User: A loop phenylalanine stands out at this site on a rosid importin N-terminal domain-containing protein. How does my minibinder meet it?

Target: MEWNPETLGNLSQCFFHTLSPAPEPRRAAEKSLADAADTPNYGLVVLRLVAEHTVDDQIRHAAAVNFKNHLRYRWSPSSDSNSGTTLAPVLDPEKEQIKALIVTRILSSSTPRIQSQLSEALAVIGKHNFPKLCPLYCLNSSPNSE

Starting binder: SRYEIMVSFGKDFFREKIRTSKSAKTRRMARAMLKKVEERAGKVSKGKRKNFMLEILAMMVLLS

Co-folded model of the target and the binder:
Amino acid sequence: MEWNPETLGNLSQCFFHTLSPAPEPRRAAEKSLADAADTPNYGLVVLRLVAEHTVDDQIRHAAAVNFKNHLRYRWSPSSDSNSGTTLAPVLDPEKEQIKALIVTRILSSSTPRIQSQLSEALAVIGKHNFPKLCPLYCLNSSPNSE
Amino acid sequence: SRYEIMVSFGKDFFREKIRTSKSAKTRRMARAMLKKVEERAGKVSKGKRKNFMLEILAMMVLLS
């Protein structure tokens, strides 16, 4: 996947539709994004969209949420038989670029809710790369707590 | 090469060693971040410890 005006426009439209209260455009956009996520460099393109100031903040925030979840499910894919085990993993060259960029994106972000989502993505990376440290920075281990 | 992160905050102490083959530019960025973390370490309240640890994690991720 390459960064260009067409890809920017298509992804921005998909993220906008994920905010729709109507289930049909929302589910169609979620499916399109899930299919796009199987393409190499999807994570890098979405991370760049999050930083794109010409894009509305609502759309950038939706992209940041999507990016965090993209890493959550694809950074270190599970062999869990109850999941869609056909998810394409993030490849090592892309992982290296994400690790280099995510820190800069967090430090330069002036939008608190976007910065929060990128910090959650960092915690996902930390959970996989430094599991001993997860208790020090993970949000919680219980779905009933905040 | 080996890189050691050592930070004192309150009565707590964080120490981790990390091996890195990252560029000199990347190591300089991590060192600059560590300096800022060390300047704030004695001022971290208990309620903000998680955010402080996320900054340390950022340095470790950058070097990994």
């Amino acid at each position: 996947m390459e960064w260009n005006p067409e890809t920017l426009g298509n992804l921005s439209q998909c993220f906008f539709h994920t905010l729709s209260p109507a289930p049909e455009p929302r589910r169609a956009a979620e499916k399109s994004l899930a299919d796009a996520a199987d393409t190499p460099n999807y994570g890098l393109v979405v991370l760049r969209l999050v930083a794109e100031h010409t894009v509305d903040d609502q759309i950038r925030h939706a992209a940041a949420v999507n990016f965090k979840n993209h890493l959550r499910y694809r950074w270190s894919p599970s062999s869990d038989s109850n999941s869609g085990t056909t998810l394409a993993p993030v490849l090592d060259p892309e992982k290296e670029q994400i690790k280099a960029l995510i820190v800069t994106r967090i430090l330069s972000s002036s939008t608190p809710r976007i910065q929060s989502q990128l910090s959650e993505a960092l915690a996902v990376i930390g959970k996989h790369n430094f599991p001993k440290l997860c208790p020090l920075y993970c949000l919680n281990s219980s779905p009933n707590s905040e | 090469s080996r890189y050691e992160i050592m930070v004192s905050f309150g009565k707590d102490f964080f120490r981790e060693k990390i091996r890195t083959s990252k560029s000199a530019k990347t190591r300089r960025m991590a060192r600059a971040m560590l300096k800022k973390v060390e300047e704030r370490a004695g001022k971290v309240s208990k309620g903000k410890r998680k955010n402080f640890m996320l900054e340390i994690l950022a340095m470790m991720v950058l070097l990994s």

Model: That is target F130, which touches binder I18, M60 and S64. The binder's third helix also lies against target V103, L122 and Y137. All structures and outcomes here are computed rather than measured, and may be mistaken. Substitutions always name binder positions; the residues they touch are the target's.

User: The first trial pairs F9E, at a first-helix position without steady contact, with L57Y in the third helix, where leucine touches L122, G126 and Y137. Is it affinity-enhancing, affinity-reducing or neutral?

Model: Affinity-enhancing, as predicted, so it becomes the baseline. The pose shifts, E9 meets L133, and binder F13 reaches F130. Y57 adds F130, L133 and P135 and hydrogen-bonds to the G126 backbone. Its ring plausibly fills this hydrophobic patch better, though either substitution could contribute.

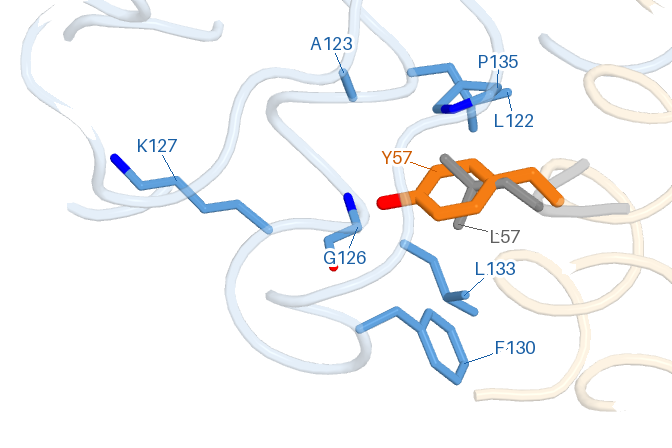
L57Y near target L122, G126, F130 and P135, with the old side chain gray, the new one orange and target residues blue. Only one of the repeated predictions is pictured each time, with dashes for its possible hydrogen bonds; a bond that most other predictions lack is treated as absent in the text.

User: I5 grazes L133, L54 rests on P135, and M59 has no steady partner. I5E, L54M and M59K: keep or toss?

Model: Toss; predicted binding worsens. E5 meets L133, M54 adds I106, S119 and L139, and K59 stays unengaged. The added contacts do not explain the decline.

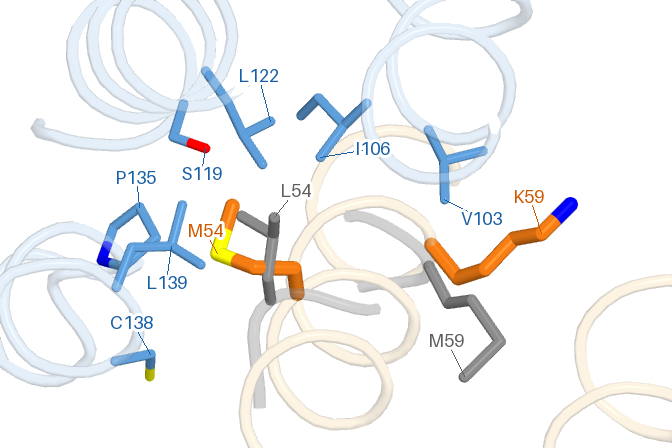
L54M and M59K with target I106, S119, P135 and L139.

User: Y57 bonds to G126, and L62 touches K99 and A100. With Y57F and L62F, is binding tighter or looser?

Model: Looser than the baseline, in the model. F62 keeps the same partners, but F57 loses the hydrogen bond, and both it and binder L54 leave P135. The hydroxyl may help position the ring, though its effect is not isolated.

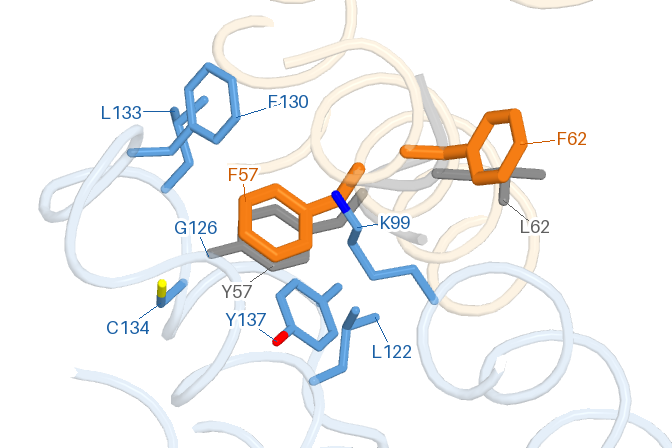
Y57F and L62F with target K99, G126 and F130.

User: G10 lacks steady contact, while Y57 spans L122 to P135. Is G10A with Y57L worth synthesizing for tighter binding?

Model: No, it is expected to bind worse. A10 gains nothing, and L57 touches only G126 and L136. Leucine probably cannot replace the ring's broad surface.

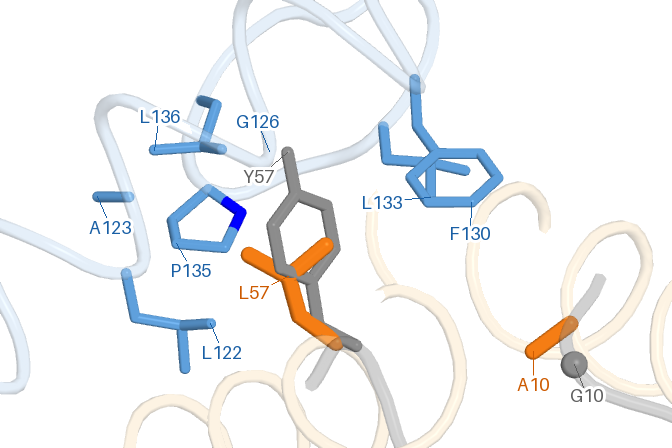
Y57L and G10A with target G126, F130 and L136.

User: R2 brushes C138, E55 brushes L107, and L62 lies against K99 and A100. Would R2H, E55R and L62K be a step backward?

Model: Yes, computed binding worsens. H2 meets Y137 and R55 still skims L107, but K62 disengages and binder A58 leaves L122. A positive charge may be unwelcome beside target K99.

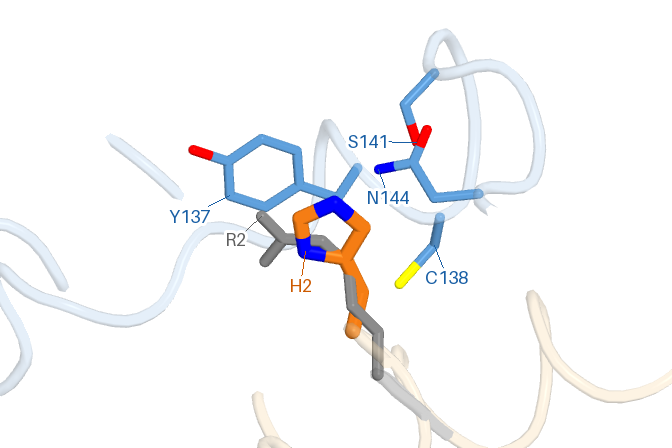
R2H with target Y137 and C138.

User: Consider R2M, L54G and Y57H, where R2 grazes C138, L54 touches P135 and Y57 sits against F130 and its neighbors. Do they raise, lower or preserve binding?

Model: They lower predicted binding sharply, leaving no reliable pose. Glycine may destabilize the third helix, and histidine offers less hydrophobic surface than tyrosine.

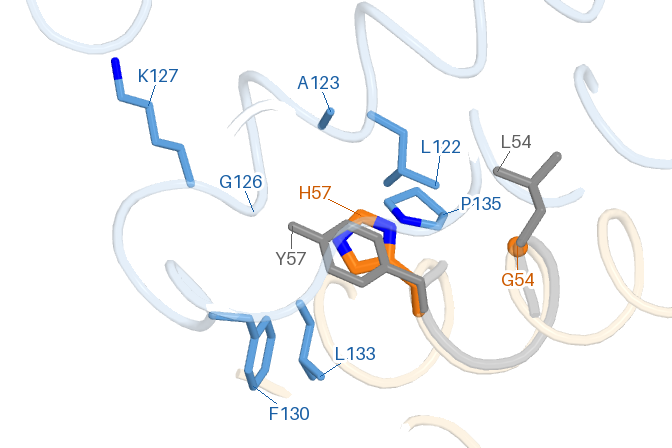
Y57H and L54G laid onto the baseline pose, with target L122, F130 and P135.

User: S1, M53 and M59 all lack steady contacts. How would you classify S1T, M53S and M59W together?

Model: Affinity-enhancing in the prediction, and this is the new baseline. W59 and binder L62 both gain V103, while T1 and S53 remain unengaged. Tryptophan's reach is a plausible, unproven cause. Y57 loses its bond to G126, so that bond appears dispensable.

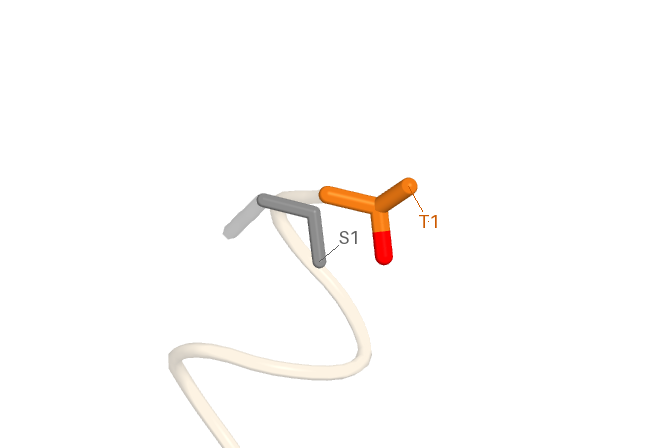
S1T, with no target residue close enough to draw.

User: S8 and K11 have no steady partners, and E55 leans on L107. S8R, K11I and E55D: keep or toss?

Model: Keep; modelled binding improves greatly, making this the baseline. None of the new side chains holds a target contact, so the effect looks indirect. Binder K50 gains Y137, and L54 trades I106 for L107 and S119. Perhaps the shorter acid leaves hydrophobic L107 free for leucine.

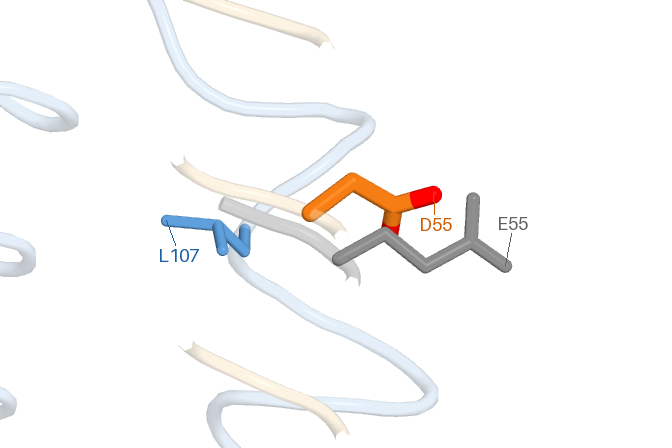
E55D with target L107.

User: N51 skims Q115, Y57 touches L122, A123, F130, L133 and P135, and V61 nestles among K99, L122, I125 and F130. Do N51F, Y57L and V61I tighten or loosen binding?

Model: They loosen it greatly in the prediction, and no dependable pose emerges. Losing the ring while enlarging an enclosed valine could spoil the fit.

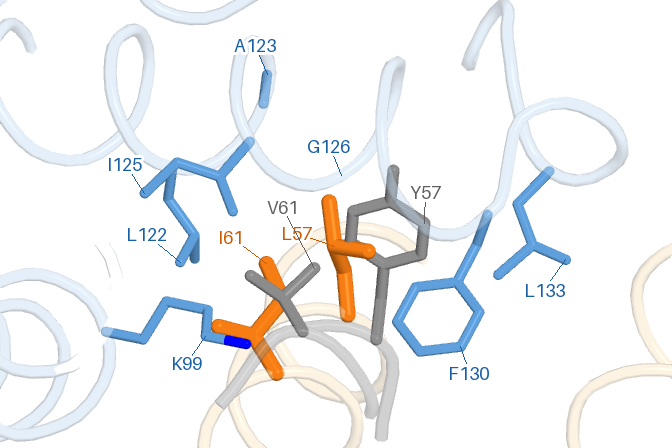
Y57L and V61I with target L122, I125 and F130.

User: F13 touches F130, and K50 lies against Y137 with a backbone hydrogen bond. Is F13K with K50L worth making?

Model: No, expected binding is far worse, with the placement uncertain. Lysine would put a charge against target F130, and leucine may suit Y137 less well; either could be responsible.

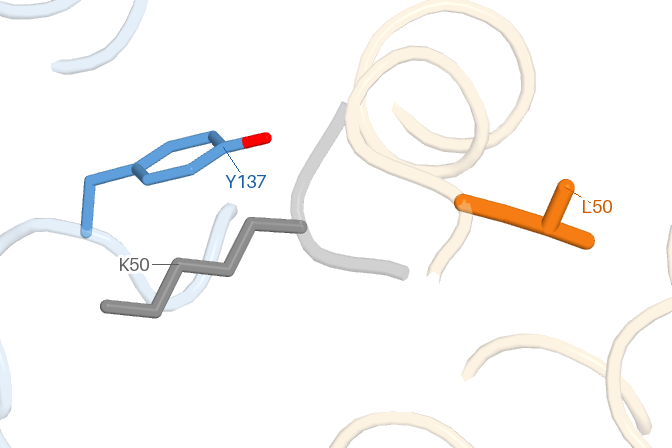
K50L laid onto the baseline pose, with target Y137.

User: R2 now rests on L136, while R49 has no steady partner. Are R2G and R49H a step backward?

Model: Yes, predicted binding weakens. Neither new residue engages, and binder W59 loses V103 and T104. The long side chain of R2 may help seat the binder.

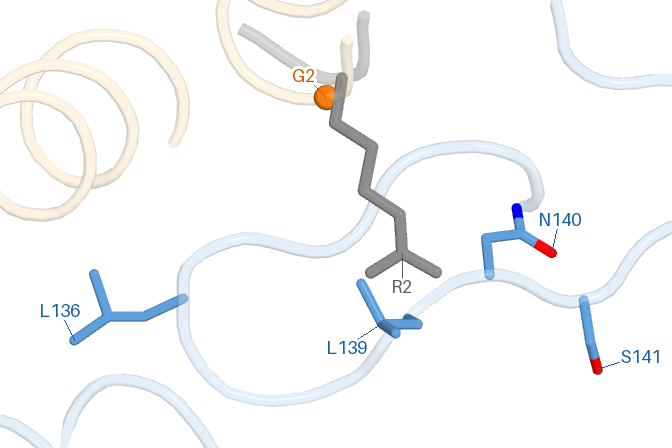
R2G with target L136 and L139.

User: Consider Y57F, M60D and L62Y. Y57 and M60 share F130 and L133, and L62 covers K99, A100 and V103. Does binding rise, fall or hold?

Model: It falls steeply in the model, with no trustworthy pose. Burying aspartate against hydrophobic residues is a likely cost, though the other substitutions may add to it.

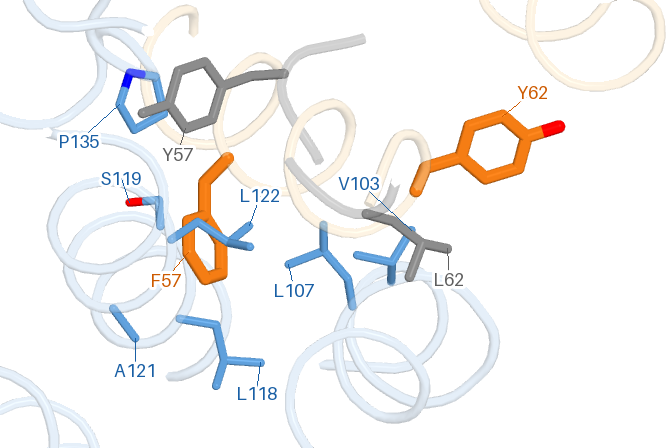
Y57F and L62Y laid onto the baseline pose, with target V103, L122 and P135.

User: F13 and M60 both touch F130, and L62 sits by K99, A100 and V103. How do F13Y, M60V and L62K classify?

Model: Strongly affinity-reducing, by prediction, and the new contacts are uncertain. Valine lacks methionine's reach, and lysine again may be repelled by target K99.

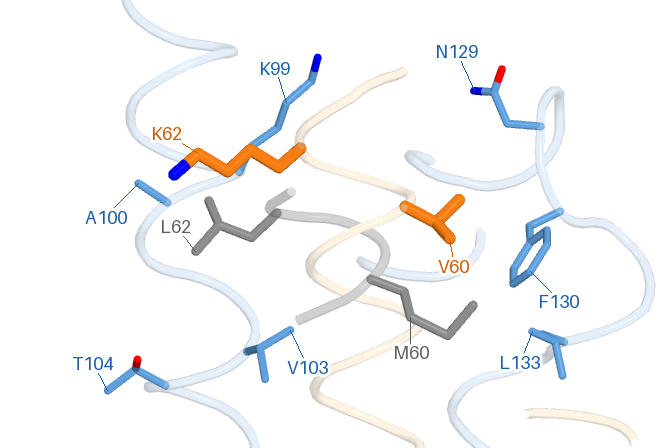
L62K and M60V with target K99, V103, F130 and L133.

User: E9 touches L133, K46 grazes E146, and S64 touches F130 and hydrogen-bonds to N129. E9Y, K46F and S64G: keep or toss?

Model: Toss; computed binding is much worse. Y9 meets F130 and L133, and F46 meets E146, but G64 only brushes N129. The lost hydrogen bond, or a ring replacing a positive charge beside an acid, may outweigh the added packing.

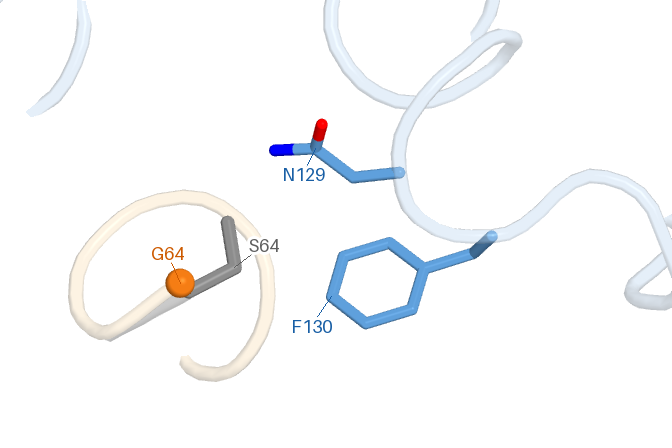
S64G with target N129 and F130.

User: R49 is unengaged, M60 covers F130 and L133, and V61 touches K99, L122, I125 and F130. Tighter or looser with R49L, M60V and V61Q?

Model: Far looser, as modelled, without a settled pose. Glutamine brings a polar amide into a largely nonpolar hollow, and shortening M60 probably sacrifices packing.

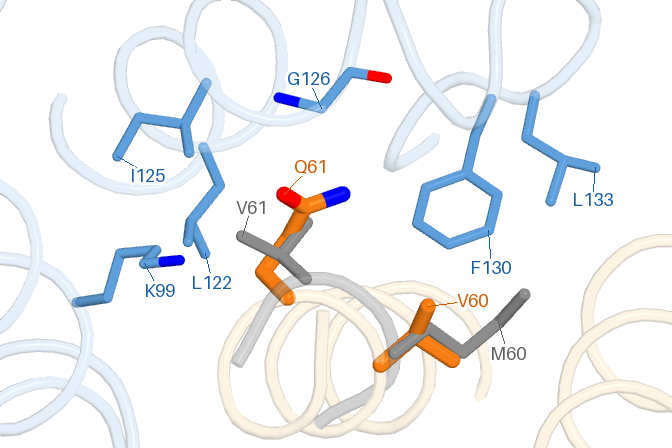
V61Q and M60V laid onto the baseline pose, with target L122, I125 and F130.

User: K46 skims E146, L54 touches L107 and S119, and M60 rests on F130 and L133. Is a variant with K46R, L54I and M60A worth synthesizing?

Model: No, it is predicted to bind far worse and cannot be placed reliably. Alanine removes most of M60's side chain, and isoleucine's branching may fit position 54 poorly.

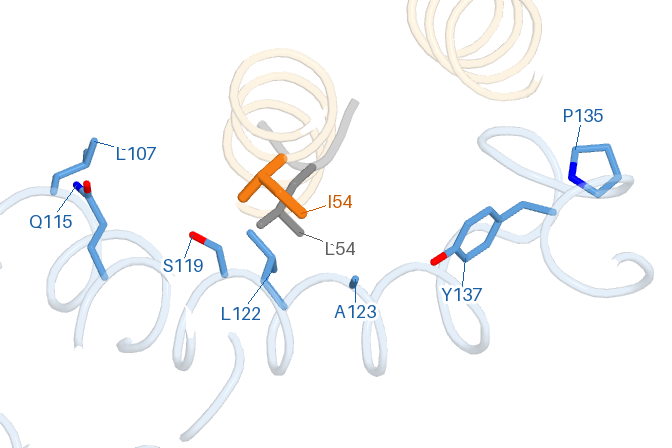
L54I with target L107, S119 and L122.

User: E9 touches L133, Y57 bridges L122 and the F130 loop, and W59 covers V103 and T104. Would E9F, Y57L and W59M be a step backward?

Model: Yes, a large one in predicted binding. The pose shifts and F9 meets F130, K132 and L133, but L57 keeps only L122 and F130, and M59 disengages. Binder K50, L54 and M60 also lose contacts. The rings at 57 and 59 probably help hold the third helix in place.

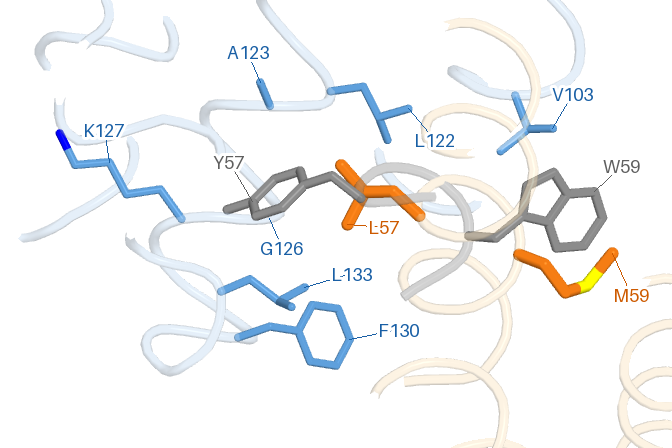
Y57L and W59M with target V103, L122 and F130.

User: Which design is best overall?

Model: The one carrying S1T, S8R, F9E, K11I, M53S, E55D, L57Y and M59W. It is predicted to bind far better than the start, with a confidently modelled interface.

Final binder: TRYEIMVREGIDFFREKIRTSKSAKTRRMARAMLKKVEERAGKVSKGKRKNFSLDIYAWMVLLS

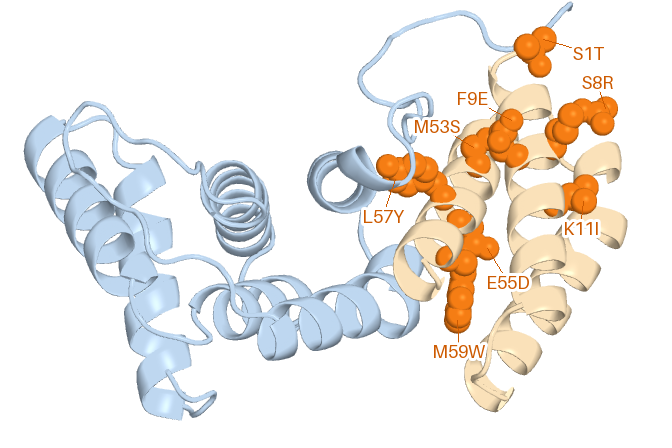
The whole final complex, with the target pale blue, the binder pale orange and side chains that differ from the start as orange spheres.

User: What does this target want from a binder?

Model: The predictions favor a hydrophobic third helix centered on Y57, whose ring joins target L122 to the F130 loop. Around target F130 they favor aromatic F13, long nonpolar M60 and compact V61. Binder L54, W59 and L62 cover the target helix running from K99 to L107. At the edges, binder K50 and S64 hydrogen-bond to Y137 and N129, and R2 rests on L136.

They disfavor replacing Y57, shortening M60, putting charged or polar side chains at binder positions 13 and 60 to 62, and swapping contacting residues for glycine. Every trial combines substitutions, so each single-position preference remains an inference.